# Nanobody design against the exodeoxyribonuclease VII small subunit

How does a nanobody grip a helical surface that mixes exposed aromatic rings with charged side chains? Rings favor nonpolar cover, while charges need either water or a suitable partner. That is the problem posed by this site on the exodeoxyribonuclease VII small subunit from a Clostridiaceae bacterium. All structures and binding effects described here are computed, and none has been measured.

Target sequence: MKKEKSKLEELIIDKEPESFQKALDEIAKIVDELESTQNDLERSVKLFKRGSFLNKWAEAYLNEMEEEIKKITDSEV

Starting nanobody (VHH) sequence: QVQLVESGGGLVRTGGSLRLSCAASGSGIGLYWRKWYRQAPGLQREWIATILSRGGVVYASSVEGRFTGSRENEETVYLYLNNLEPEDTAVYYCEVANPYTGESYWGQGTQVTVSS

Computed backbone of the complex, before any changes:
Amino acid sequence: MKKEKSKLEELIIDKEPESFQKALDEIAKIVDELESTQNDLERSVKLFKRGSFLNKWAEAYLNEMEEEIKKITDSEV
Amino acid sequence: QVQLVESGGGLVRTGGSLRLSCAASGSGIGLYWRKWYRQAPGLQREWIATILSRGGVVYASSVEGRFTGSRENEETVYLYLNNLEPEDTAVYYCEVANPYTGESYWGQGTQVTVSS
Repeated sequence: MKKEKSKLEELIIDKEPESFQKALDEIAKIVDELESTQNDLERSVKLFKRGSFLNKWAEAYLNEMEEEIKKITDSEV
Repeated sequence: QVQLVESGGGLVRTGGSLRLSCAASGSGIGLYWRKWYRQAPGLQREWIATILSRGGVVYASSVEGRFTGSRENEETVYLYLNNLEPEDTAVYYCEVANPYTGESYWGQGTQVTVSS
């Protein structure tokens, strides 16, 4: 097999990202690899599953931060 | 000093349900995330869910739709295990983790055994 393996070669779908910024960085890499992995359906499915997990994680994180900011704003007299 | 106790494990038949509990105390404990893991004999510990400070939950794909996490209050979170299968047999651990410092604490675990 001659395809260039991305840095996501060892793809662990359910690994929590270290930070929100790293989650976004990995999503961007997944999108790039999906564009270049047209003839590998198994890999494409794994990339989509990993991206879906990262999106859910990032959304939960953002909702947490939004609620924290709102609580601070609402506690201002 | 953070202190925590997991409980709620037991023996259940395939298709059954259990509720695991993670009760933790300490200064500012409500800010800590609660992460559930499990470890079957001879396997690596597997992350299964994270319950955030405000009650949001993120699941591993292997348990999504069957397991439900919730935050009861600042000290106590639950993990509801539904439609259990023998492959879910493991010791379940709660990690109490500070998302800002990385500091974390672990319980002794609670055994879940699913019979066929």

Residues are numbered sequentially along each chain, with no antibody numbering scheme. Changes are always in the binder, and each round modifies the reference, meaning the best design so far.

At the start, binder Trp33 and Val58 cover the target's aromatic patch of Phe53, Trp57 and Tyr61. Binder Lys35, Trp47, Thr50, Ala60 and Ser61 meet a target loop carrying Asp14 and Glu16. CDR2 residues 52 to 54 lie against target Glu64, and the binder's own Glu64 pairs with target Lys56.

## The acidic loop and the edge of the site

Round 1 makes K35L/Y100H, and the takeaway is that predicted binding deteriorates sharply. No reliable pose emerges. Binder Lys35 in CDR1 forms a salt bridge with target Glu16, which leucine cannot do, whereas Tyr100 in CDR3 only grazes target Met65. The missing charge is the likelier cause, though the changes are not tested separately.

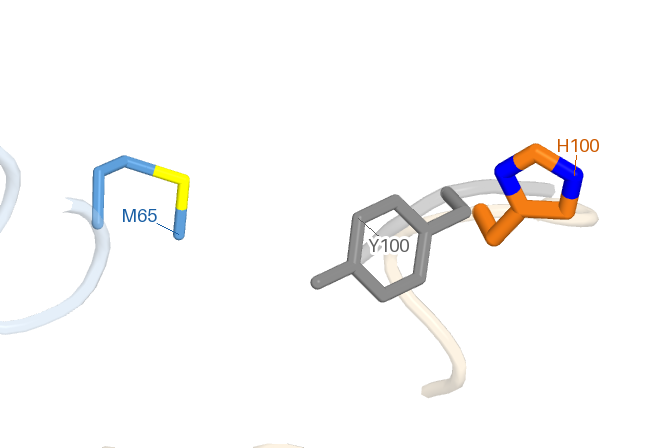
Y100H near target Met65, with the variant laid onto the earlier pose, the old side chain gray, the new one orange and the target blue. In every panel, a dashed line is a polar contact in that particular model; the description keeps to bonds found in a majority of the models.

In round 2, the T50A/L52N variant is expected to bind far more weakly than the reference. The model cannot place it with confidence. Alanine lacks the hydroxyl that binder Thr50 offers to target Glu16, and asparagine puts a polar amide where Leu52 rests against target Glu64. Either could be responsible.

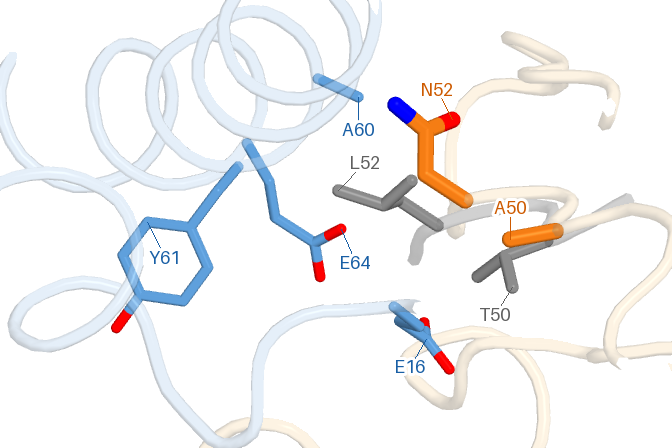
T50A/L52N with target Glu16, Ala60, Tyr61 and Glu64.

Round 3 brings R54M/Y100R, and the consequence for complex formation is a predicted gain. Binder Arg54 lies along target Glu64 and Glu67, but also near the like charge of Lys71. Met54 keeps the backbone hydrogen bond to Glu64 and lies against Glu64, Glu67 and Glu68, plausibly without that repulsion. Arg100 has no lasting target contact, although it may still contribute. Both changes enter the reference.

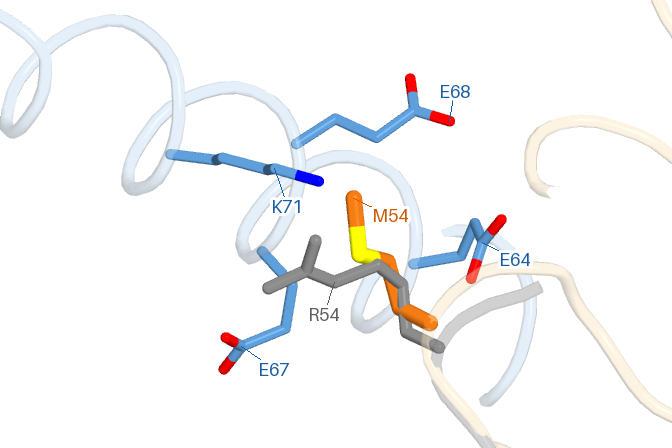
R54M with target Glu64, Glu67, Glu68 and Lys71.

## CDR2 along the helix

The takeaway for L52V/Y59R in round 4 is a steep fall in predicted binding. No dependable complex is found. Binder Leu52 now touches target Ala60 as well as Glu64, and the shorter, branched valine may not reach them. Arginine also adds a charge where Tyr59 brushes target Phe53.

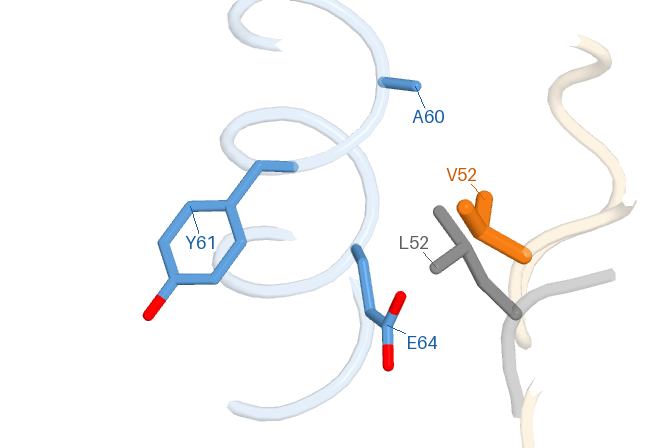
L52V with target Ala60, Tyr61 and Glu64.

The M54D/G56R variant of round 5 should, by prediction, bind much more weakly than the reference. Its pose is unresolved. Aspartate replaces the binder methionine that lies among target Glu64, Glu67 and Glu68, so repulsion is a reasonable suspicion. Arginine also adds bulk at Gly56, which has no steady target contact.

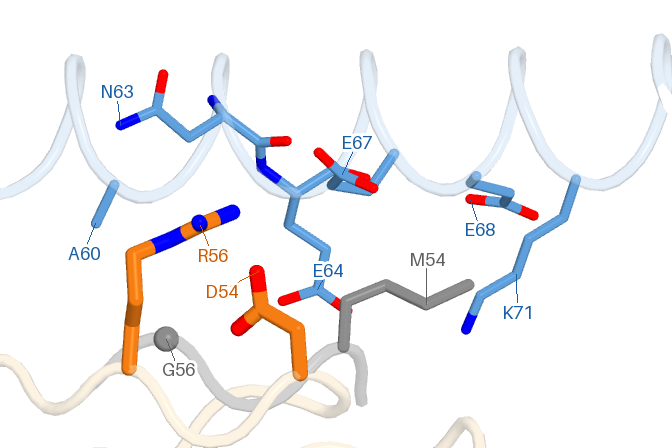
M54D/G56R with target Ala60, Asn63, Glu64, Glu67, Glu68 and Lys71.

For L52G/S53A in round 6, the computed consequence is a large loss. Glycine removes the binder side chain that covers target Ala60 and Glu64. Alanine removes the hydroxyl of Ser53, which in the reference supplements a backbone hydrogen bond to Glu64. With both gone, the model settles on no convincing arrangement.

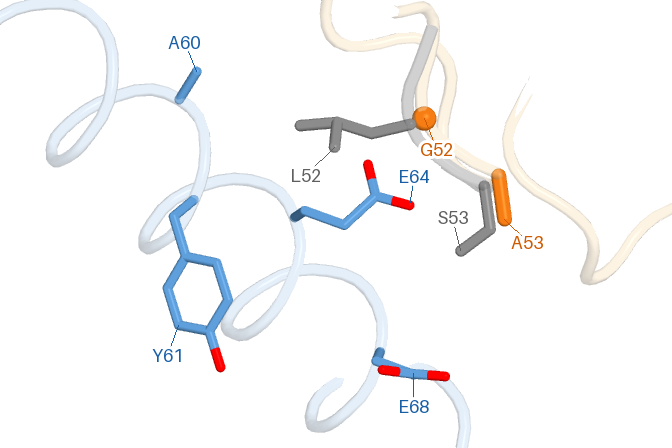
L52G/S53A with target Ala60, Tyr61, Glu64 and Glu68.

Round 7 tests T50H/L52Y, and predicted binding deteriorates greatly. Binder His50 retains a hydrogen bond to target Glu16 and also presses against it, while Tyr52 adds target Tyr61 to the Ala60 and Glu64 contacts. These contacts do not explain the loss, though the rings may be awkward to accommodate.

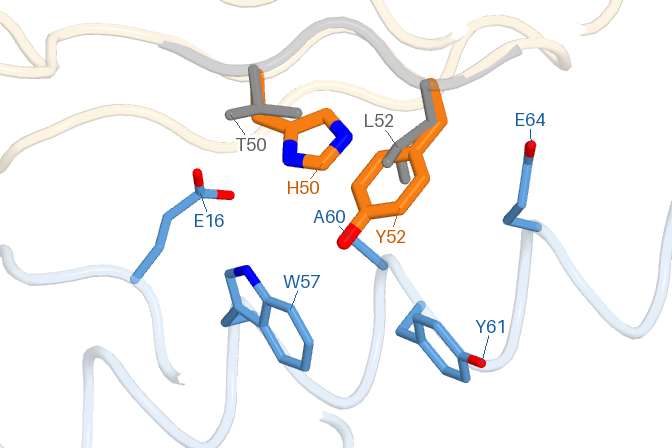
T50H/L52Y with target Glu16, Trp57, Ala60, Tyr61 and Glu64.

In round 8, the G55A variant is expected to bind more weakly than the reference. Either residue only skims target Glu64, and binder Met54 even gains contact with target Lys71. Since the contacts offer no explanation, one possibility is that this CDR2 turn needs a backbone shape that glycine adopts more easily.

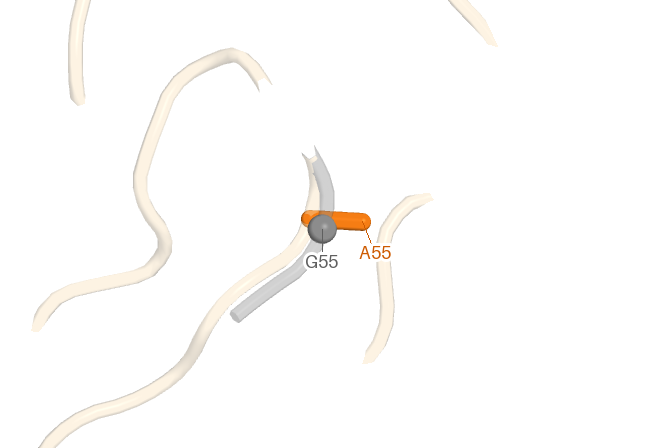
G55A, with no target residue close enough to be drawn.

## Glu16, the aromatic patch and the helix glutamates

Round 9 introduces K35R/T50R, with a large predicted loss in complex formation. Binder Lys35 and Thr50 both engage target Glu16, through a salt bridge and a hydrogen bond respectively. Arginine suits a carboxylate in principle, yet no credible pose results. Two bulky cations may crowd and repel each other here.

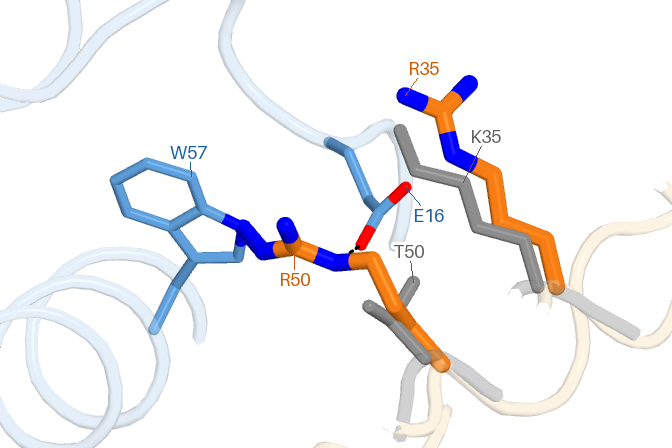
K35R/T50R with target Glu16 and Trp57.

The takeaway for W33D/V58I in round 10 is that modelled binding drops sharply. The variant has no trustworthy pose. Binder Trp33 lies against target Trp57 and Tyr61, and a small, charged aspartate is a poor substitute. Isoleucine is a milder change for Val58, which covers target Phe53 and Trp57, but its own effect is unknown.

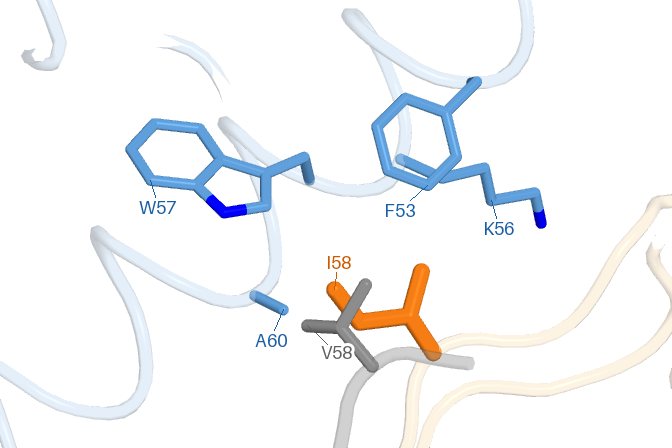
V58I with target Phe53, Lys56, Trp57 and Ala60.

Round 11 gives the M54Y/V58A variant, predicted to bind far more weakly than the reference. Binder Tyr54 keeps the methionine's contacts and adds target Lys71, but Ala58 loses target Phe53 and touches only Trp57. Binder Leu52 also leaves target Ala60, and Ser53 loses its supplementary hydrogen bond to Glu64. This suggests that CDR2 as a whole sits less snugly.

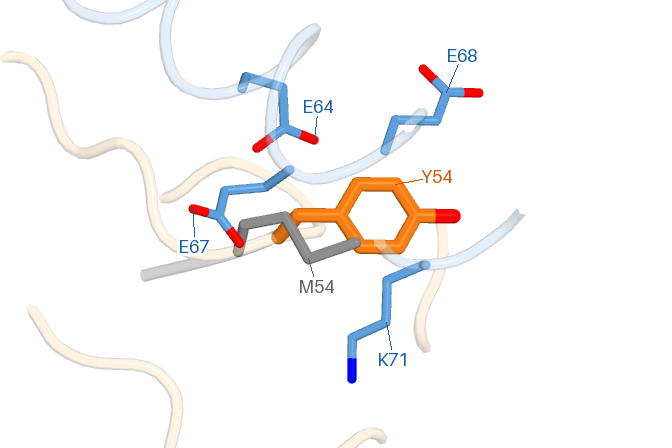
M54Y with target Glu64, Glu67, Glu68 and Lys71.

S53R/Y59D, in round 12, carries a predicted loss for the complex. Binder Arg53 keeps the backbone bond to target Glu64 and trades the serine's other hydrogen bond for a salt bridge with Glu68. Asp59 makes a backbone hydrogen bond to target Lys56, while binder Met54, Val58 and Ser62 gain contacts with target Lys71, Lys56 and Asp14 respectively. However, binder Glu64 loses its salt bridge to Lys56. The contacts leave it unclear which trade costs more.

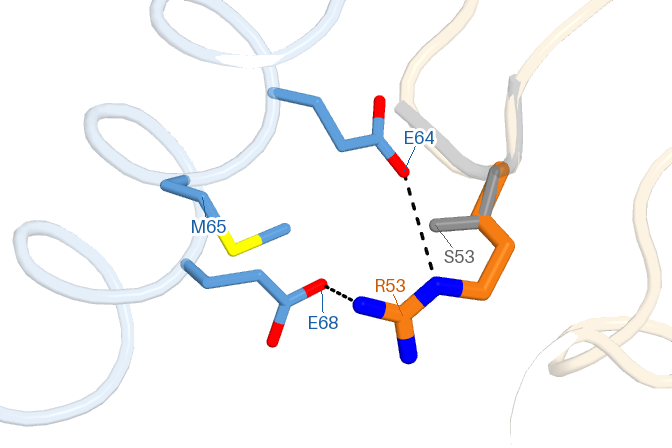
S53R with target Glu64, Met65 and Glu68.

## The helix face around Ala60 and Glu64

Round 13 makes G56I alone, and predicted binding deteriorates severely. Binder Gly56 has no steady target contact, and with isoleucine there the model finds no secure pose. The branched side chain may not fit the loop as it stands, with Leu52 nearby.

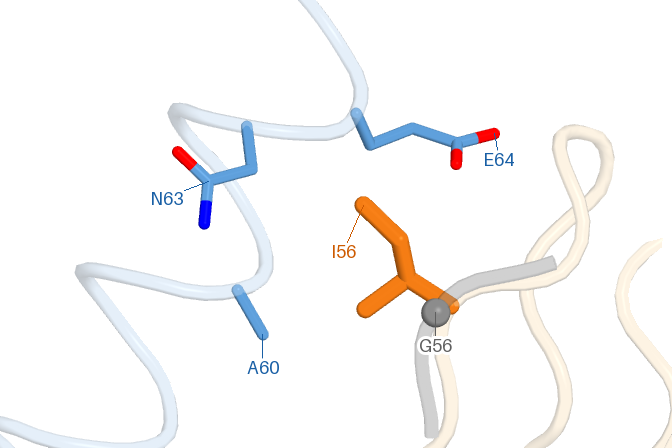
G56I with target Ala60, Asn63 and Glu64.

In round 14, the L52M/G56I variant is expected to bind more strongly than the reference. Binder Met52 keeps target Ala60 and Glu64 and reaches Tyr61. Ile56 now rests against target Ala60, Asn63 and Glu64, and Met54 extends to Lys71.

Only L52M separates this variant from the one in round 13, so the effect of Ile56 depends on position 52. Flexible, unbranched methionine may make room that leucine does not. L52M is not tested alone, and the pair is carried forward together.

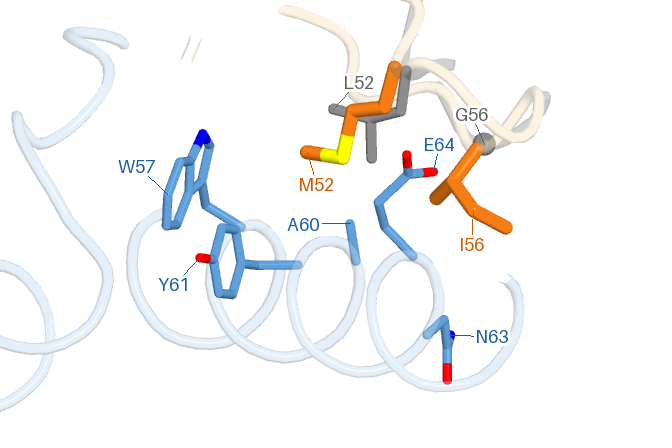
L52M/G56I with target Trp57, Ala60, Tyr61, Asn63 and Glu64.

Round 15 tries W33A/M52F, and the computed consequence is a heavy loss. No reliable placement is found. Alanine strips away the binder ring that covers target Trp57 and Tyr61. A rigid phenylalanine at 52 evidently does not compensate, and may itself fit poorly where methionine meets target Ala60, Tyr61 and Glu64.

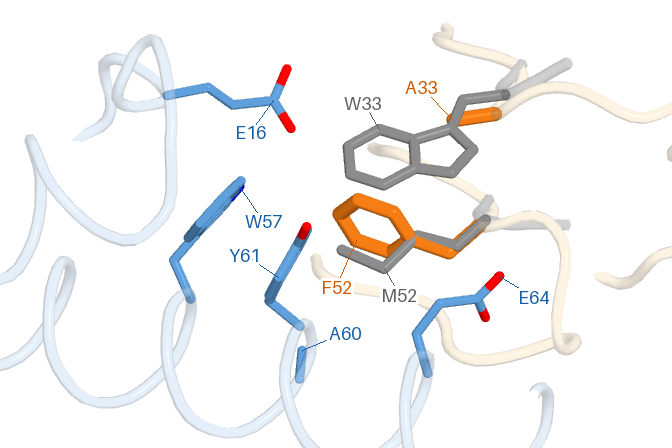
W33A/M52F laid onto the earlier pose, with target Glu16, Trp57, Ala60, Tyr61 and Glu64.

The takeaway for W33I/M52V in round 16 is that predicted binding falls steeply. The pose is again uncertain. Both new binder residues are nonpolar, but they are smaller than those they replace, and both positions face target Tyr61. Hydrophobic character without the same reach and shape appears insufficient.

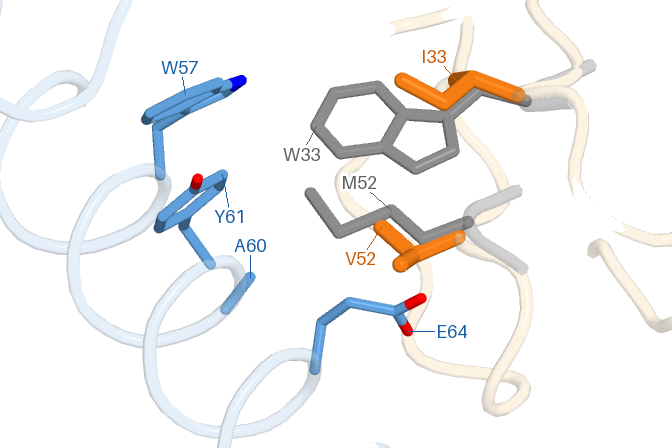
W33I/M52V laid onto the earlier pose, with target Trp57, Ala60, Tyr61 and Glu64.

The M54R/I56R variant of round 17 is predicted to bind more weakly than the reference. Binder Arg56 forms a salt bridge with target Glu67, and both it and Gly55 gain backbone hydrogen bonds to Glu64. Against this, position 56 loses target Ala60, while Arg54 gives up its packing against Glu67, Glu68 and Lys71 and again brings a positive charge near that lysine. Lost packing and repulsion seem to outweigh the new polar bonds.

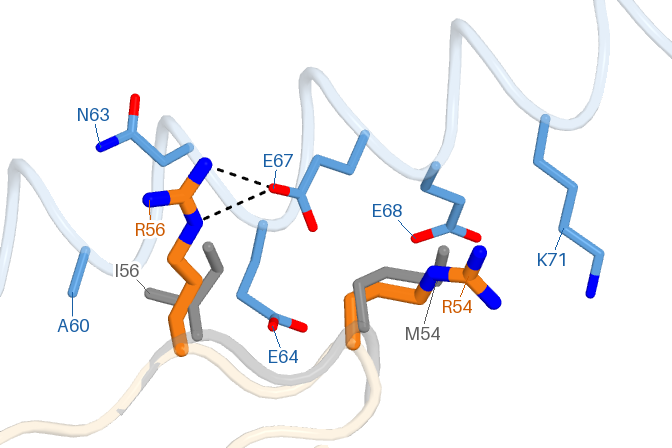
M54R/I56R with target Ala60, Asn63, Glu64, Glu67, Glu68 and Lys71.

## The CDR2 backbone beside Lys56

Round 18 makes Y59G, and the consequence for complex formation is a predicted gain. Binder Tyr59 only brushes target Phe53 and Lys56, whereas Gly59 forms a backbone hydrogen bond to Lys56. Binder Val58 also gains contact with Lys56, and Ser62 makes a backbone hydrogen bond to target Asp14. Removing the ring may let this strand settle closer. The same contacts appear with Asp59 in round 12, where the added charge or the accompanying S53R may offset them. Y59G is kept.

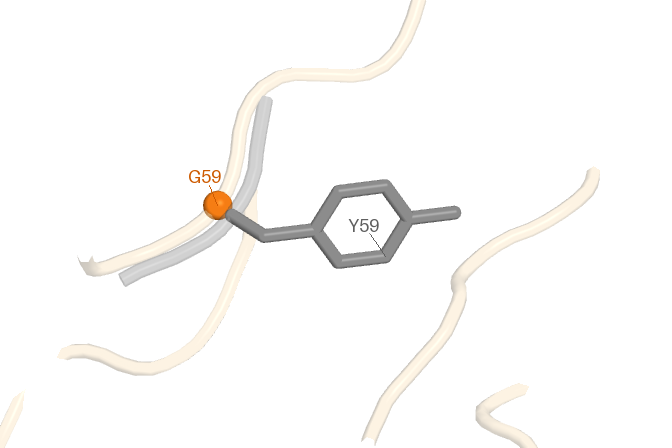
Y59G, with no target residue close enough to be drawn.

## The assembled interface

The best design overall comes from round 18 and carries L52M/R54M/G56I/Y59G/Y100R. It is predicted to bind far better than the starting nanobody, although confidence in the modelled interface is only moderate.

Final sequence: QVQLVESGGGLVRTGGSLRLSCAASGSGIGLYWRKWYRQAPGLQREWIATIMSMGIVVGASSVEGRFTGSRENEETVYLYLNNLEPEDTAVYYCEVANPRTGESYWGQGTQVTVSS

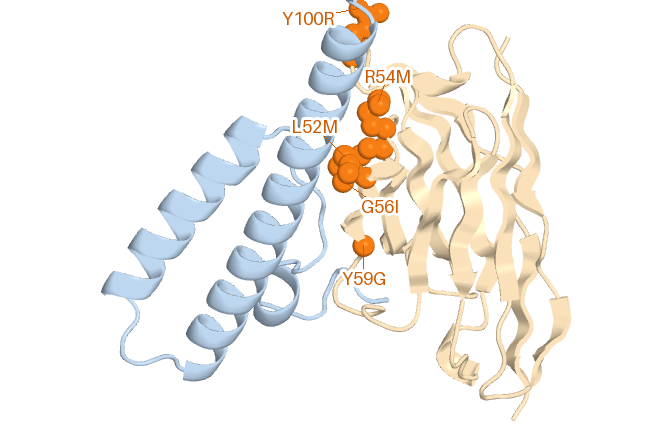
The whole final complex, with the target pale blue, the binder pale orange and the side chains that differ from the start as orange spheres.

## What this target wants from a binder

At the aromatic patch, the predictions favor a broad ring at binder position 33, where tryptophan covers target Trp57 and Tyr61, with Val58 alongside. At the acidic loop, they favor keeping Lys35, Trp47 and Thr50 around target Glu16, and Ala60, Ser61 and Ser62 beside Asp14. Replacements for Trp33, Lys35, Thr50 and Val58 all fare poorly, but always in paired changes, so their individual importance is inferred.

Along the helix, the predictions favor uncharged packing despite the target's glutamates. Flexible methionines suit binder positions 52 and 54, and isoleucine suits 56 when Met52 accompanies it. The backbone at 53 and 54 should remain free to hydrogen bond with target Glu64. Glycine is favored at 55, and also at 59, where the backbone meets target Lys56.

The predictions argue against shrinking Trp33, crowding target Glu16 with larger side chains, putting a short side chain or a ring at 52, placing either charge at 54, and combining Ile56 with Leu52. Fit appears to matter more than added contacts, since variants that gain a salt bridge to target Glu67 or Glu68 are still predicted to bind more weakly.